User: The target is a NUDIX domain-containing protein from Cyanobacteriota, and the binder is a 94-residue minibinder.
Target sequence: MSCPEVALAILYQRGQFLMQLRDDIPGIAAPGLWGFFGGHIEPGETPEIALIREVEEEIGYVLITAPHKVGIVETDRVIRHIYAAPLTAEFEQLQLNEGWDLSLVAPKAIALGEQYSPIAQQVRQISPPHQKILLDFIEGSLIDWRNVP
Starting design: QFLYLVFLYLALFIQRRFRKGEERFDPRMERFAEQIKEEVKKLSPEEKKELYEEVVKEFIKRINSDPELTDEEKEQMFEVFGKFLKKVFGDLLQ

The predicted pose of the binder on its target:
């Protein structure tokens, strides 16, 4: 049994991070939690092609700026290829093609591990593995994510 | 070059839409072309030409290697890719 590999995108704009609230349905990963965009790397794809595909499918946005490779987070159950890139479209131009809600999330909310969803009308938790990855990025990265318009 | 990967994805995107009978150059493709054109403008003239040639080679390869496309369908797909390429590269190759 091979360990699945996923590509995940940290998309930042004006000091905030774009996150997706996953559908609250049984049987999917992290149901009803805030997380990154991305998904499984399909046979024949590089992680970068998988990233472009997943972001376009999920929010209708074509990632055109070369993403910075943040790193690889490997567990017994999954290998996560982590990338970061500026979000160059206005939030209002994005399409919610997958998931329950979409939000730009501030570092303070990421540290708290929760974000209010107007669509769900509830505060929902950030997926703990994704929260950890994002906090590590905020703490250890270059500060250019703060200066992007 | 990352832009080459973006074009590779777009070739796949166009092929999928074509299979669904969505043969026309639509607003999503227009939006993609505008986003990509802005990045292509940042390239040197030599880089633009090299990218264009590689993208054209890849489009031709993908269309011609599909055993399920008729000659008419191949012509229609070349037309869609051609319009897309003209929108992105048009005056930038002068």
């Amino acid at each position: 049994m091979s360990c699945p590999e996923v590509a995940l995108a940290i998309l930042y704009q004006r000091g905030q991070f774009l996150m997706q609230l996953r559908d609250d349905i049984p049987g999917i990963a992290a149901p009803g939690l805030w997380g990154f965009f991305g998904g499984h790397i399909e046979p024949g794809e590089t992680p970068e092609i998988a990233l472009i595909r997943e972001v376009e499918e999920e929010i209708g946005y074509v990632l055109i700026t070369a993403p910075h490779k943040v790193g690889i987070v490997e567990t017994d159950r999954v290998i996560r290829h982590i990338y970061a890139a500026p979000l160059t479209a206005e939030f209002e131009q994005l399409q919610l093609n997958e998931g329950w809600d979409l939000s730009l999330v501030a570092p303070k909310a990421i540290a708290l591990g929760e974000q209010y969803s107007p669509i769900a009308q509830q505060v929902r938790q950030i997926s703990p593995p994704h929260q950890k990855i994002l906090l590590d990025f905020i703490e250890g990265s270059l500060i250019d994510w703060r200066n992007v318009p | 070059q990352f832009l080459y990967l973006v074009f590779l994805y777009l070739a796949l995107f166009i092929q999928r839409r074509f299979r669904k009978g969505e043969e026309r150059f639509d607003p999503r493709m227009e939006r993609f072309a505008e986003q990509i054109k802005e990045e292509v403008k940042k390239l040197s003239p030599e880089e633009k030409k090299e990218l264009y040639e590689e993208v054209v080679k890849e489009f031709i390869k993908r269309i011609n290697s599909d055993p399920e496309l008729t000659d008419e369908e191949k012509e229609q797909m070349f037309e869609v890719f051609g319009k897309f390429l003209k929108k992105v590269f048009g005056d930038l190759l002068q």
Every structure here is a computed model, and every verdict on binding is a prediction drawn from the modelled interface, not a measurement. The first design carries two substitutions on helix 1 of the binder, Y9->H + F13->R. How does it fare?

Reply: The modelled interface neither improves nor deteriorates noticeably, so the starting design remains the best design so far. In the start, binder Y9 lies against target I52, R53 and E56 and hydrogen-bonds to E56. H9 keeps that hydrogen bond and the contact with I52 and R53, but no longer packs against E56. One helical turn along, F13 only grazes E56, whereas R13 packs on it and forms a salt bridge. A plausible reading is that the new charge pairing offsets the smaller contact at position 9, though the pair was not separated.

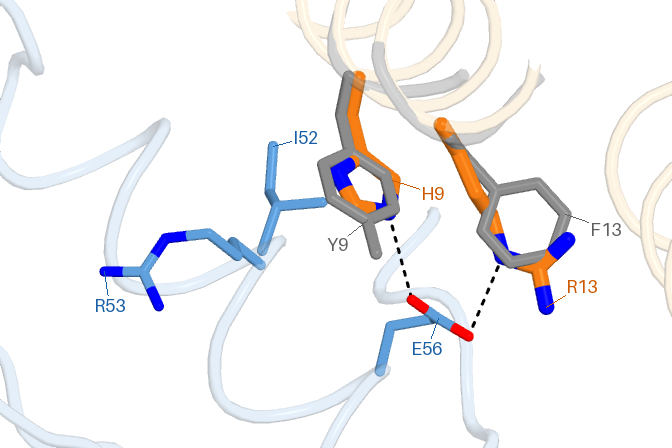
Close-up of Y9->H + F13->R with target residues I52, R53 and E56; the old side chains are gray, the new ones orange and the target's residues blue. These views use one predicted model apiece and draw its polar contacts as dashes; the discussion ignores those that don't recur across predictions.

User: Next, from the same starting design, E39->G on helix 2 of the binder. What happens?

Reply: The modelled interface improves by a large margin, and G39 is carried forward. Binder E39 sits against target I64, a greasy loop residue. Glycine has no side chain, so G39 scarcely reaches I64. Binder L3, on helix 1, now packs on I64 instead, while L5 gives up its contact with target E48. The likely reason is that a charged side chain is a poor neighbour for isoleucine, and leucine a better one.

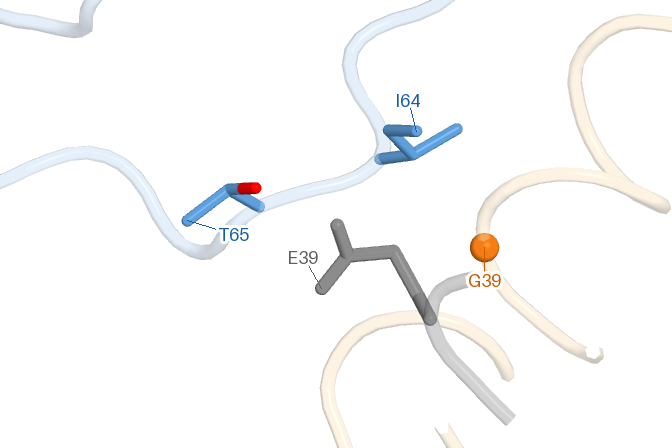
Close-up of E39->G with target residues I64 and T65.

User: With G39 in place, the next design is R28->A, also on helix 2. Does the interface hold?

Reply: It does not: the modelled interface deteriorates severely, and R28 stays. In the best design so far, R28 forms a salt bridge with target E56. Alanine is short and uncharged, so it cannot replace that pairing, and the model no longer places the binder with confidence. The lost charge pairing probably accounts for much of this.

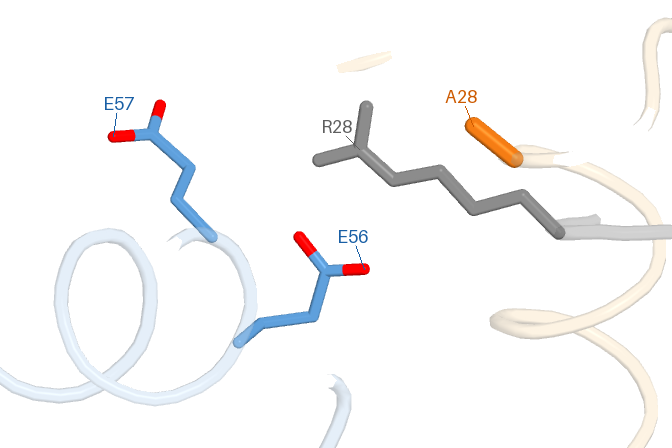
Close-up of R28->A with target residues E56 and E57.

User: Now the start of helix 1: F2->L. One hydrophobic residue replaces another. What is the result?

Reply: The modelled interface deteriorates severely here too, and F2 is kept. Binder F2 covers a broad patch of the target: I52 on a helix, and L63, I64, T65, A66 and P67 on the neighbouring loop. With L2 the model finds no reliable placement, so there are no new contacts to compare. Leucine is hydrophobic but smaller and not aromatic, which suggests that this patch needs the wide, flat surface of a ring.

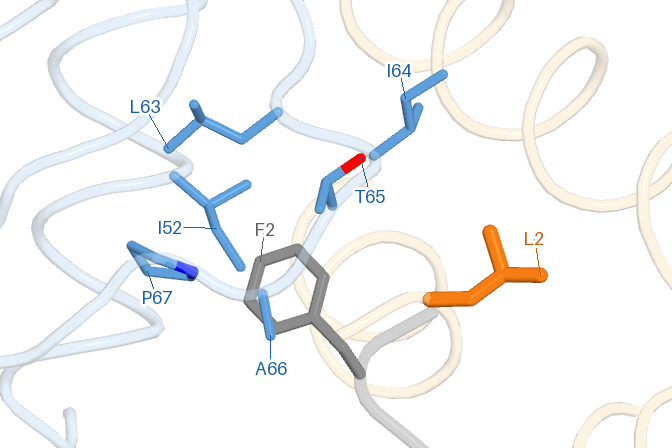
Close-up of F2->L, with the variant laid onto the earlier design's pose, and target residues I52, L63, I64, T65, A66 and P67.

User: The same position again, this time F2->Y. What does the added hydroxyl do?

Reply: The modelled interface improves, and Y2 joins the best design so far. Y2 touches the same six target residues as F2 did, from I52 to P67, and adds a hydrogen bond to the backbone of target L63. Since this is the only substitution, the gain belongs to it. It probably comes from keeping the aromatic ring while giving a polar group a partner at the edge of a greasy patch.

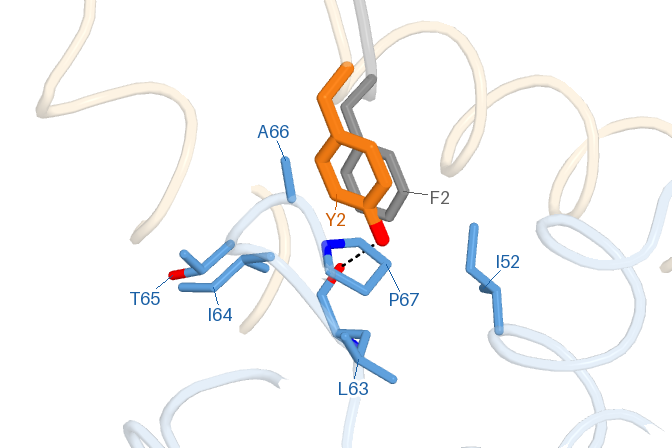
Close-up of F2->Y with target residues I52, L63, I64, T65, A66 and P67.

User: The next design moves to helix 4 of the binder: K87->I. Does trading a charge for a hydrophobic side chain matter there?

Reply: There is no real change in the modelled interface, so K87 stays. Neither the lysine nor the isoleucine makes a steady contact with the target. The position appears to lie outside the interface, which would explain why so large a change in chemistry hardly registers.

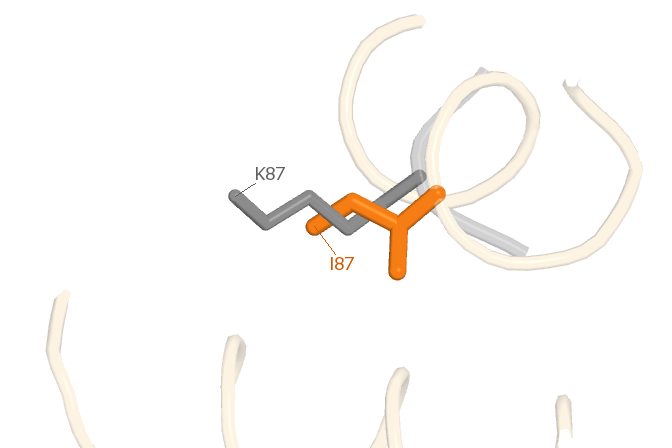
Close-up of K87->I, with no target residue close enough to be drawn.

User: Now four substitutions at once on helices 1 and 2: R16->S + R28->Q + Q35->M + I36->T. What becomes of the interface?

Reply: The modelled interface deteriorates severely, and none of the four is kept. Before the change, binder R16 pairs with target E42, although it also sits near the like charge of target R53. R28 pairs with target E56. Q35 hydrogen-bonds to the backbone of target G60 and V62 and packs on Y61 and V62, while I36 only brushes V62 and I64. The variant has no dependable pose. Two positive charges facing target glutamates are gone, which may well contribute, but the set cannot show how the blame divides.

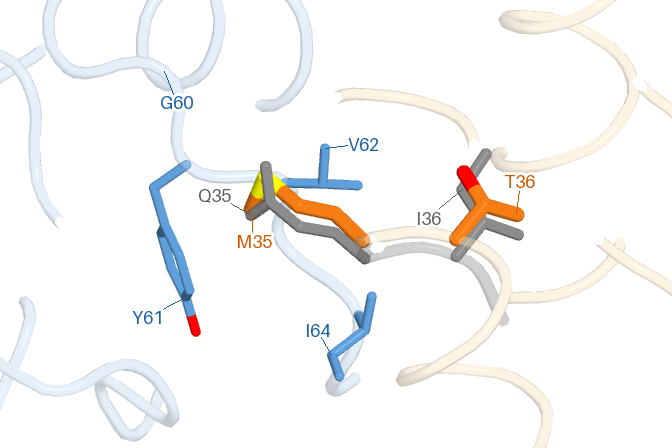
Close-up of Q35->M + I36->T, with the variant laid onto the earlier design's pose, and target residues G60, Y61, V62 and I64.

User: Back to helix 4, with V80->I. What does the extra bulk do?

Reply: Very little: the modelled interface is about as good as before, and V80 remains. Neither side chain has a steady target contact. This is also a mild swap, one branched hydrophobic residue for a slightly larger one, so a flat result is unsurprising.

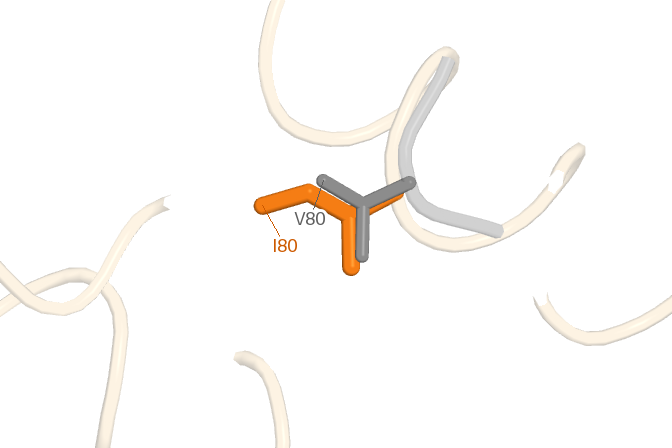
Close-up of V80->I, with no target residue close enough to be drawn.

User: And I14->L, on helix 1?

Reply: The modelled interface again stays level, and I14 is retained. Although helix 1 supplies much of the contact surface, position 14 has no steady target contact with either residue. The two side chains are also equal in size and similarly greasy, so little would be expected to shift.

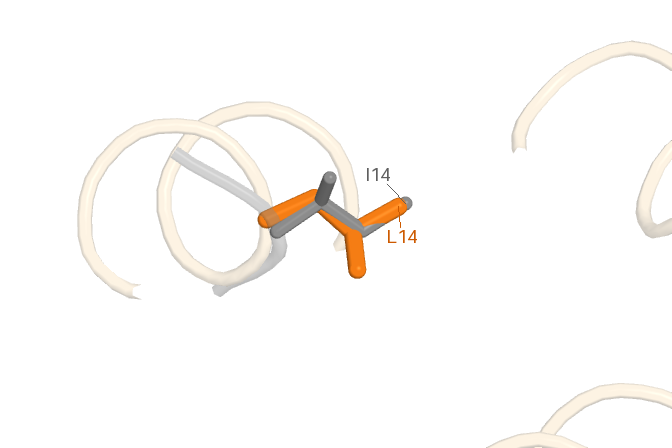
Close-up of I14->L, with no target residue close enough to be drawn.

User: Another set of four: Y2->R + L5->Y + L8->A on helix 1, and R28->Y on helix 2. How does this design compare?

Reply: The modelled interface deteriorates severely, and the best design so far is unchanged. R2 keeps only a glancing touch on target A66, where Y2 covered six residues and hydrogen-bonded to the backbone of L63. Other contacts grow. Y5 reaches target E48, I52 and A66, though it leaves I49. A8 packs on I49. Y28 packs on E56 and hydrogen-bonds to it, but the salt bridge is lost. Binder F13 and I36 also pick up contacts, with E56 and I64. One likely weakness is a charged, non-aromatic side chain at position 2, facing a mostly greasy patch, but the four substitutions were not tested apart.

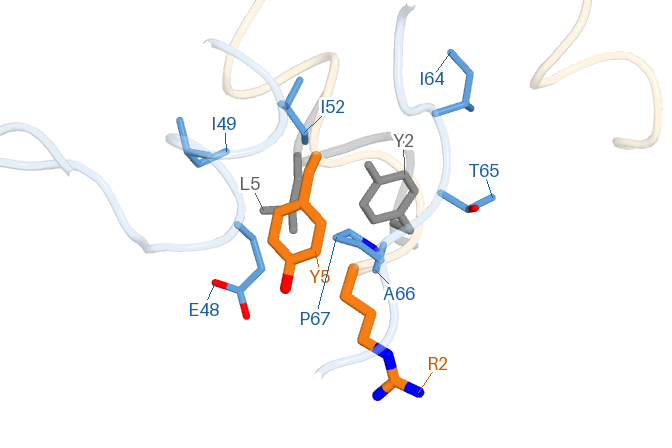
Close-up of Y2->R + L5->Y with target residues E48, I49, I52, I64, T65, A66 and P67.

User: Next, R24->E in a loop of the binder, together with I36->V on helix 2. What is the outcome?

Reply: The modelled interface improves, and both substitutions are carried forward. The contacts do not say why. Position 24 has no steady target contact before or after, and V36 skims target V62 and I64 just as I36 did. The gain belongs to the pair, and neither member can be given the credit.

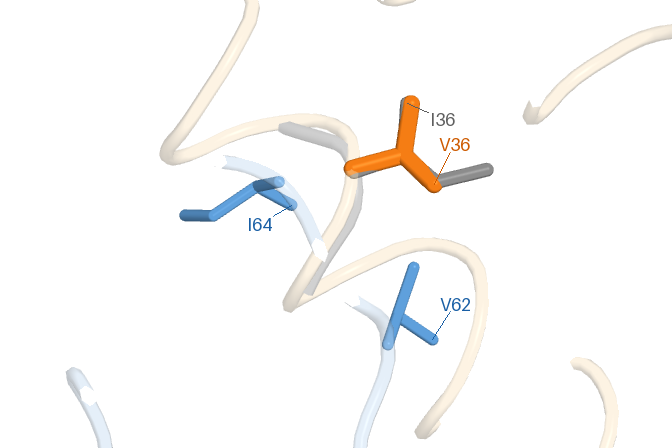
Close-up of I36->V with target residues V62 and I64.

User: From that design, Q15->K on helix 1. Does an added positive charge help?

Reply: Not measurably in the model: the interface is about the same, and Q15 stays. Position 15 has no steady target contact with either side chain. The neighbouring binder residue R16 does gain a salt bridge with target E57, yet the overall prediction does not move. An extra contact in a model need not mean a better interface.

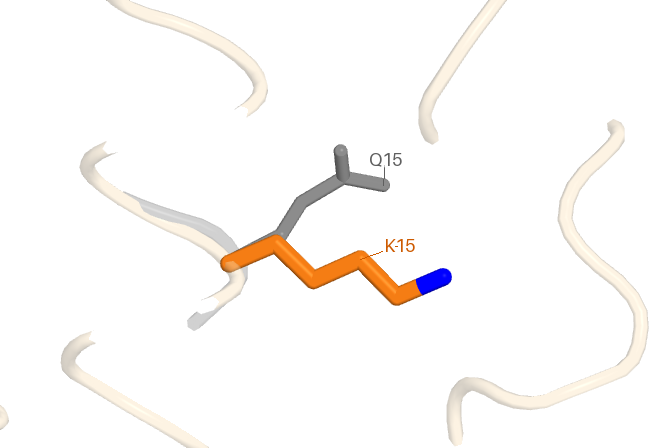
Close-up of Q15->K, with no target residue close enough to be drawn.

User: Q35 has so far changed only as part of a set. What about Q35->V alone?

Reply: Alone, it makes the modelled interface deteriorate severely, so Q35 is kept. Q35 hydrogen-bonds to the backbone of target G60 and V62 and packs on Y61 and V62. V35 still packs on V62 and gains I64, but loses Y61 and both hydrogen bonds. Valine's side chain cannot hydrogen-bond, so the polar backbone of this loop probably loses a partner that greasy contact does not replace.

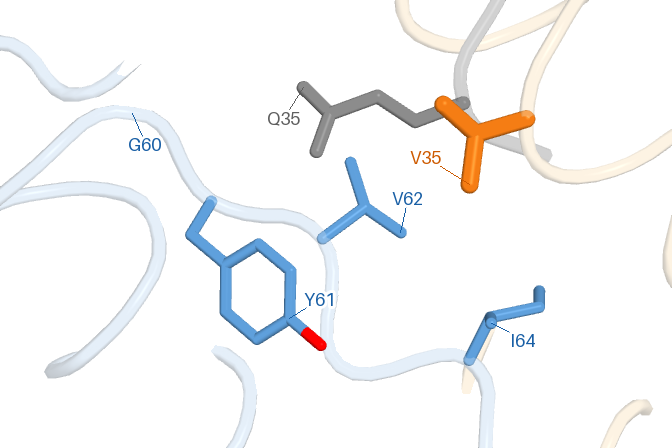
Close-up of Q35->V with target residues G60, Y61, V62 and I64.

User: Four more together: L8->I + F13->M on helix 1 and E73->Q + K86->E on helix 4. What is the effect?

Reply: The modelled interface improves, and all four are carried forward. The contacts hardly differ: I8 packs on target I49 as L8 did, M13 brushes E56 as F13 did, and positions 73 and 86 have no steady target contact either way. Nothing here explains the gain, and it can only be assigned to the set.

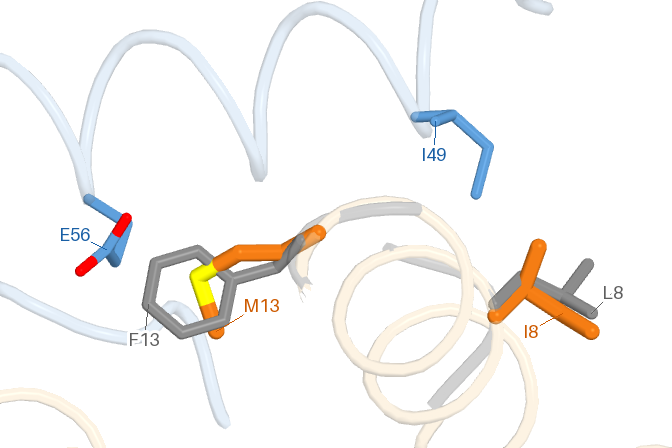
Close-up of L8->I + F13->M with target residues I49 and E56.

User: Now L3->M + V6->F + Y9->F on helix 1, with E38->L on helix 2. Is more hydrophobic surface an advantage?

Reply: Not in this combination: the modelled interface deteriorates severely, and the best design so far stands. F6 does pack on target I52, V62, L63 and I64, which V6 barely reached or missed. M3 holds L3's contact with I64, and L38 loses the slight touch that E38 had there. Meanwhile F9 drops both the hydrogen bond to E56 and the packing on it, and the unchanged Y2 loses L63 and I64. The bulky F6 may be crowding Y2 out, though the set leaves that unproven.

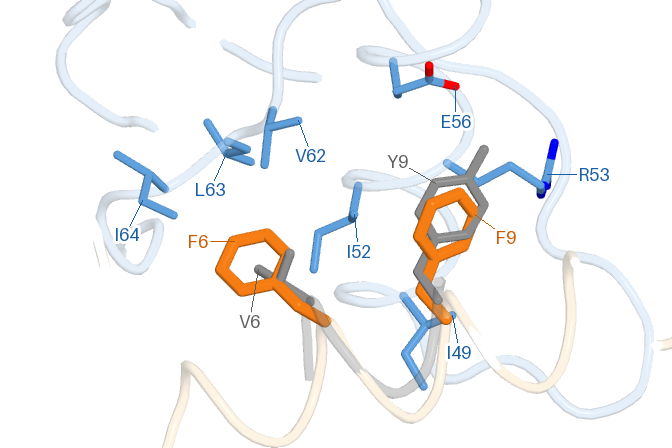
Close-up of Y9->F + V6->F with target residues I49, I52, R53, E56, V62, L63 and I64.

User: Then L12->M on helix 1 with L85->A on helix 4. Better or worse?

Reply: Neither: the modelled interface holds level, and L12 and L85 stay. L12 only grazes target I49, and M12 adds an equally light touch on E45. Position 85 makes no steady contact before or after. With so little at stake at either site, a flat result makes sense.

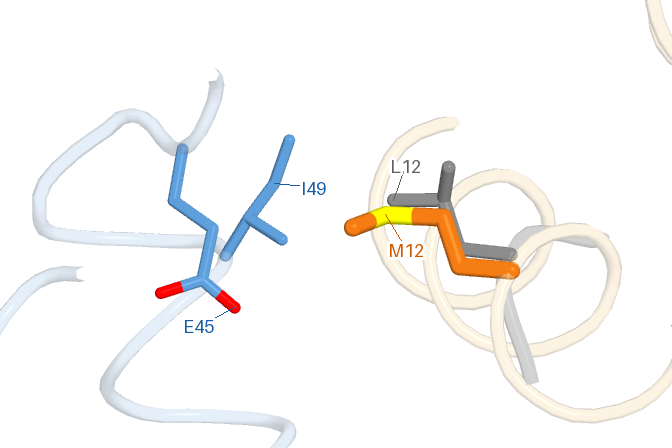
Close-up of L12->M with target residues E45 and I49.

User: Which design is the best overall, and what does this target want from a binder?

Reply: The best overall combines E39->G, F2->Y, R24->E + I36->V and L8->I + F13->M + E73->Q + K86->E, and its modelled interface is far better than the start's.
Final design: QYLYLVFIYLALMIQRRFRKGEEEFDPRMERFAEQVKEGVKKLSPEEKKELYEEVVKEFIKRINSDPELTDEQKEQMFEVFGKFLEKVFGDLLQ

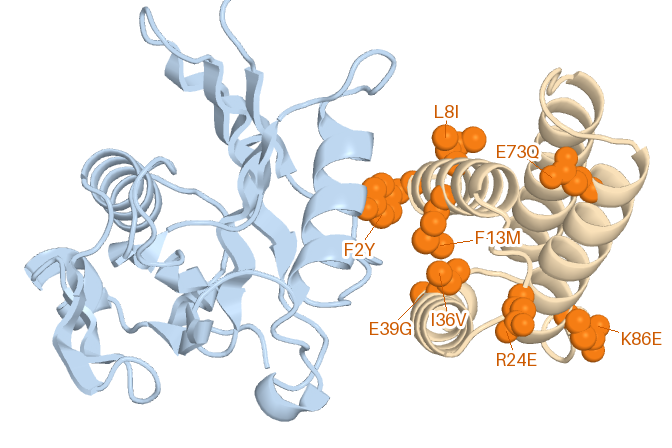
The whole final complex, with the target in pale blue, the binder in pale orange and the side chains that differ from the start as orange spheres.

The predictions favor a binder whose helices 1 and 2 do the work. Position 2 wants a large aromatic side chain for the patch from I52 to P67. Tyrosine is predicted to beat phenylalanine there, leucine fails alone, and arginine fails within a set. Position 28 wants a positive charge facing target E56: alanine fails alone, and glutamine and tyrosine appear only in failing sets. Position 35 wants a side chain that can hydrogen-bond to the loop backbone at G60 and V62, as glutamine does and valine cannot.

Around these, L3, L5 and I8 supply greasy contact with I64 and I49, and R16 pairs with E42, but no substitution tests any of these contacts alone. At position 9, tyrosine serves well. Histidine is tolerated alongside F13->R, while phenylalanine appears only in a failing set. A glutamate at position 39, against I64, is best avoided, though glycine is the only replacement tried.

Helix 4 makes no steady contact at the positions tested, and single changes at 80 and 87 leave the prediction level. The advice is to protect the ring at 2, the charge at 28 and the hydrogen bonds at 35, and not to assume that more greasy surface or more contacts will make up for losing them.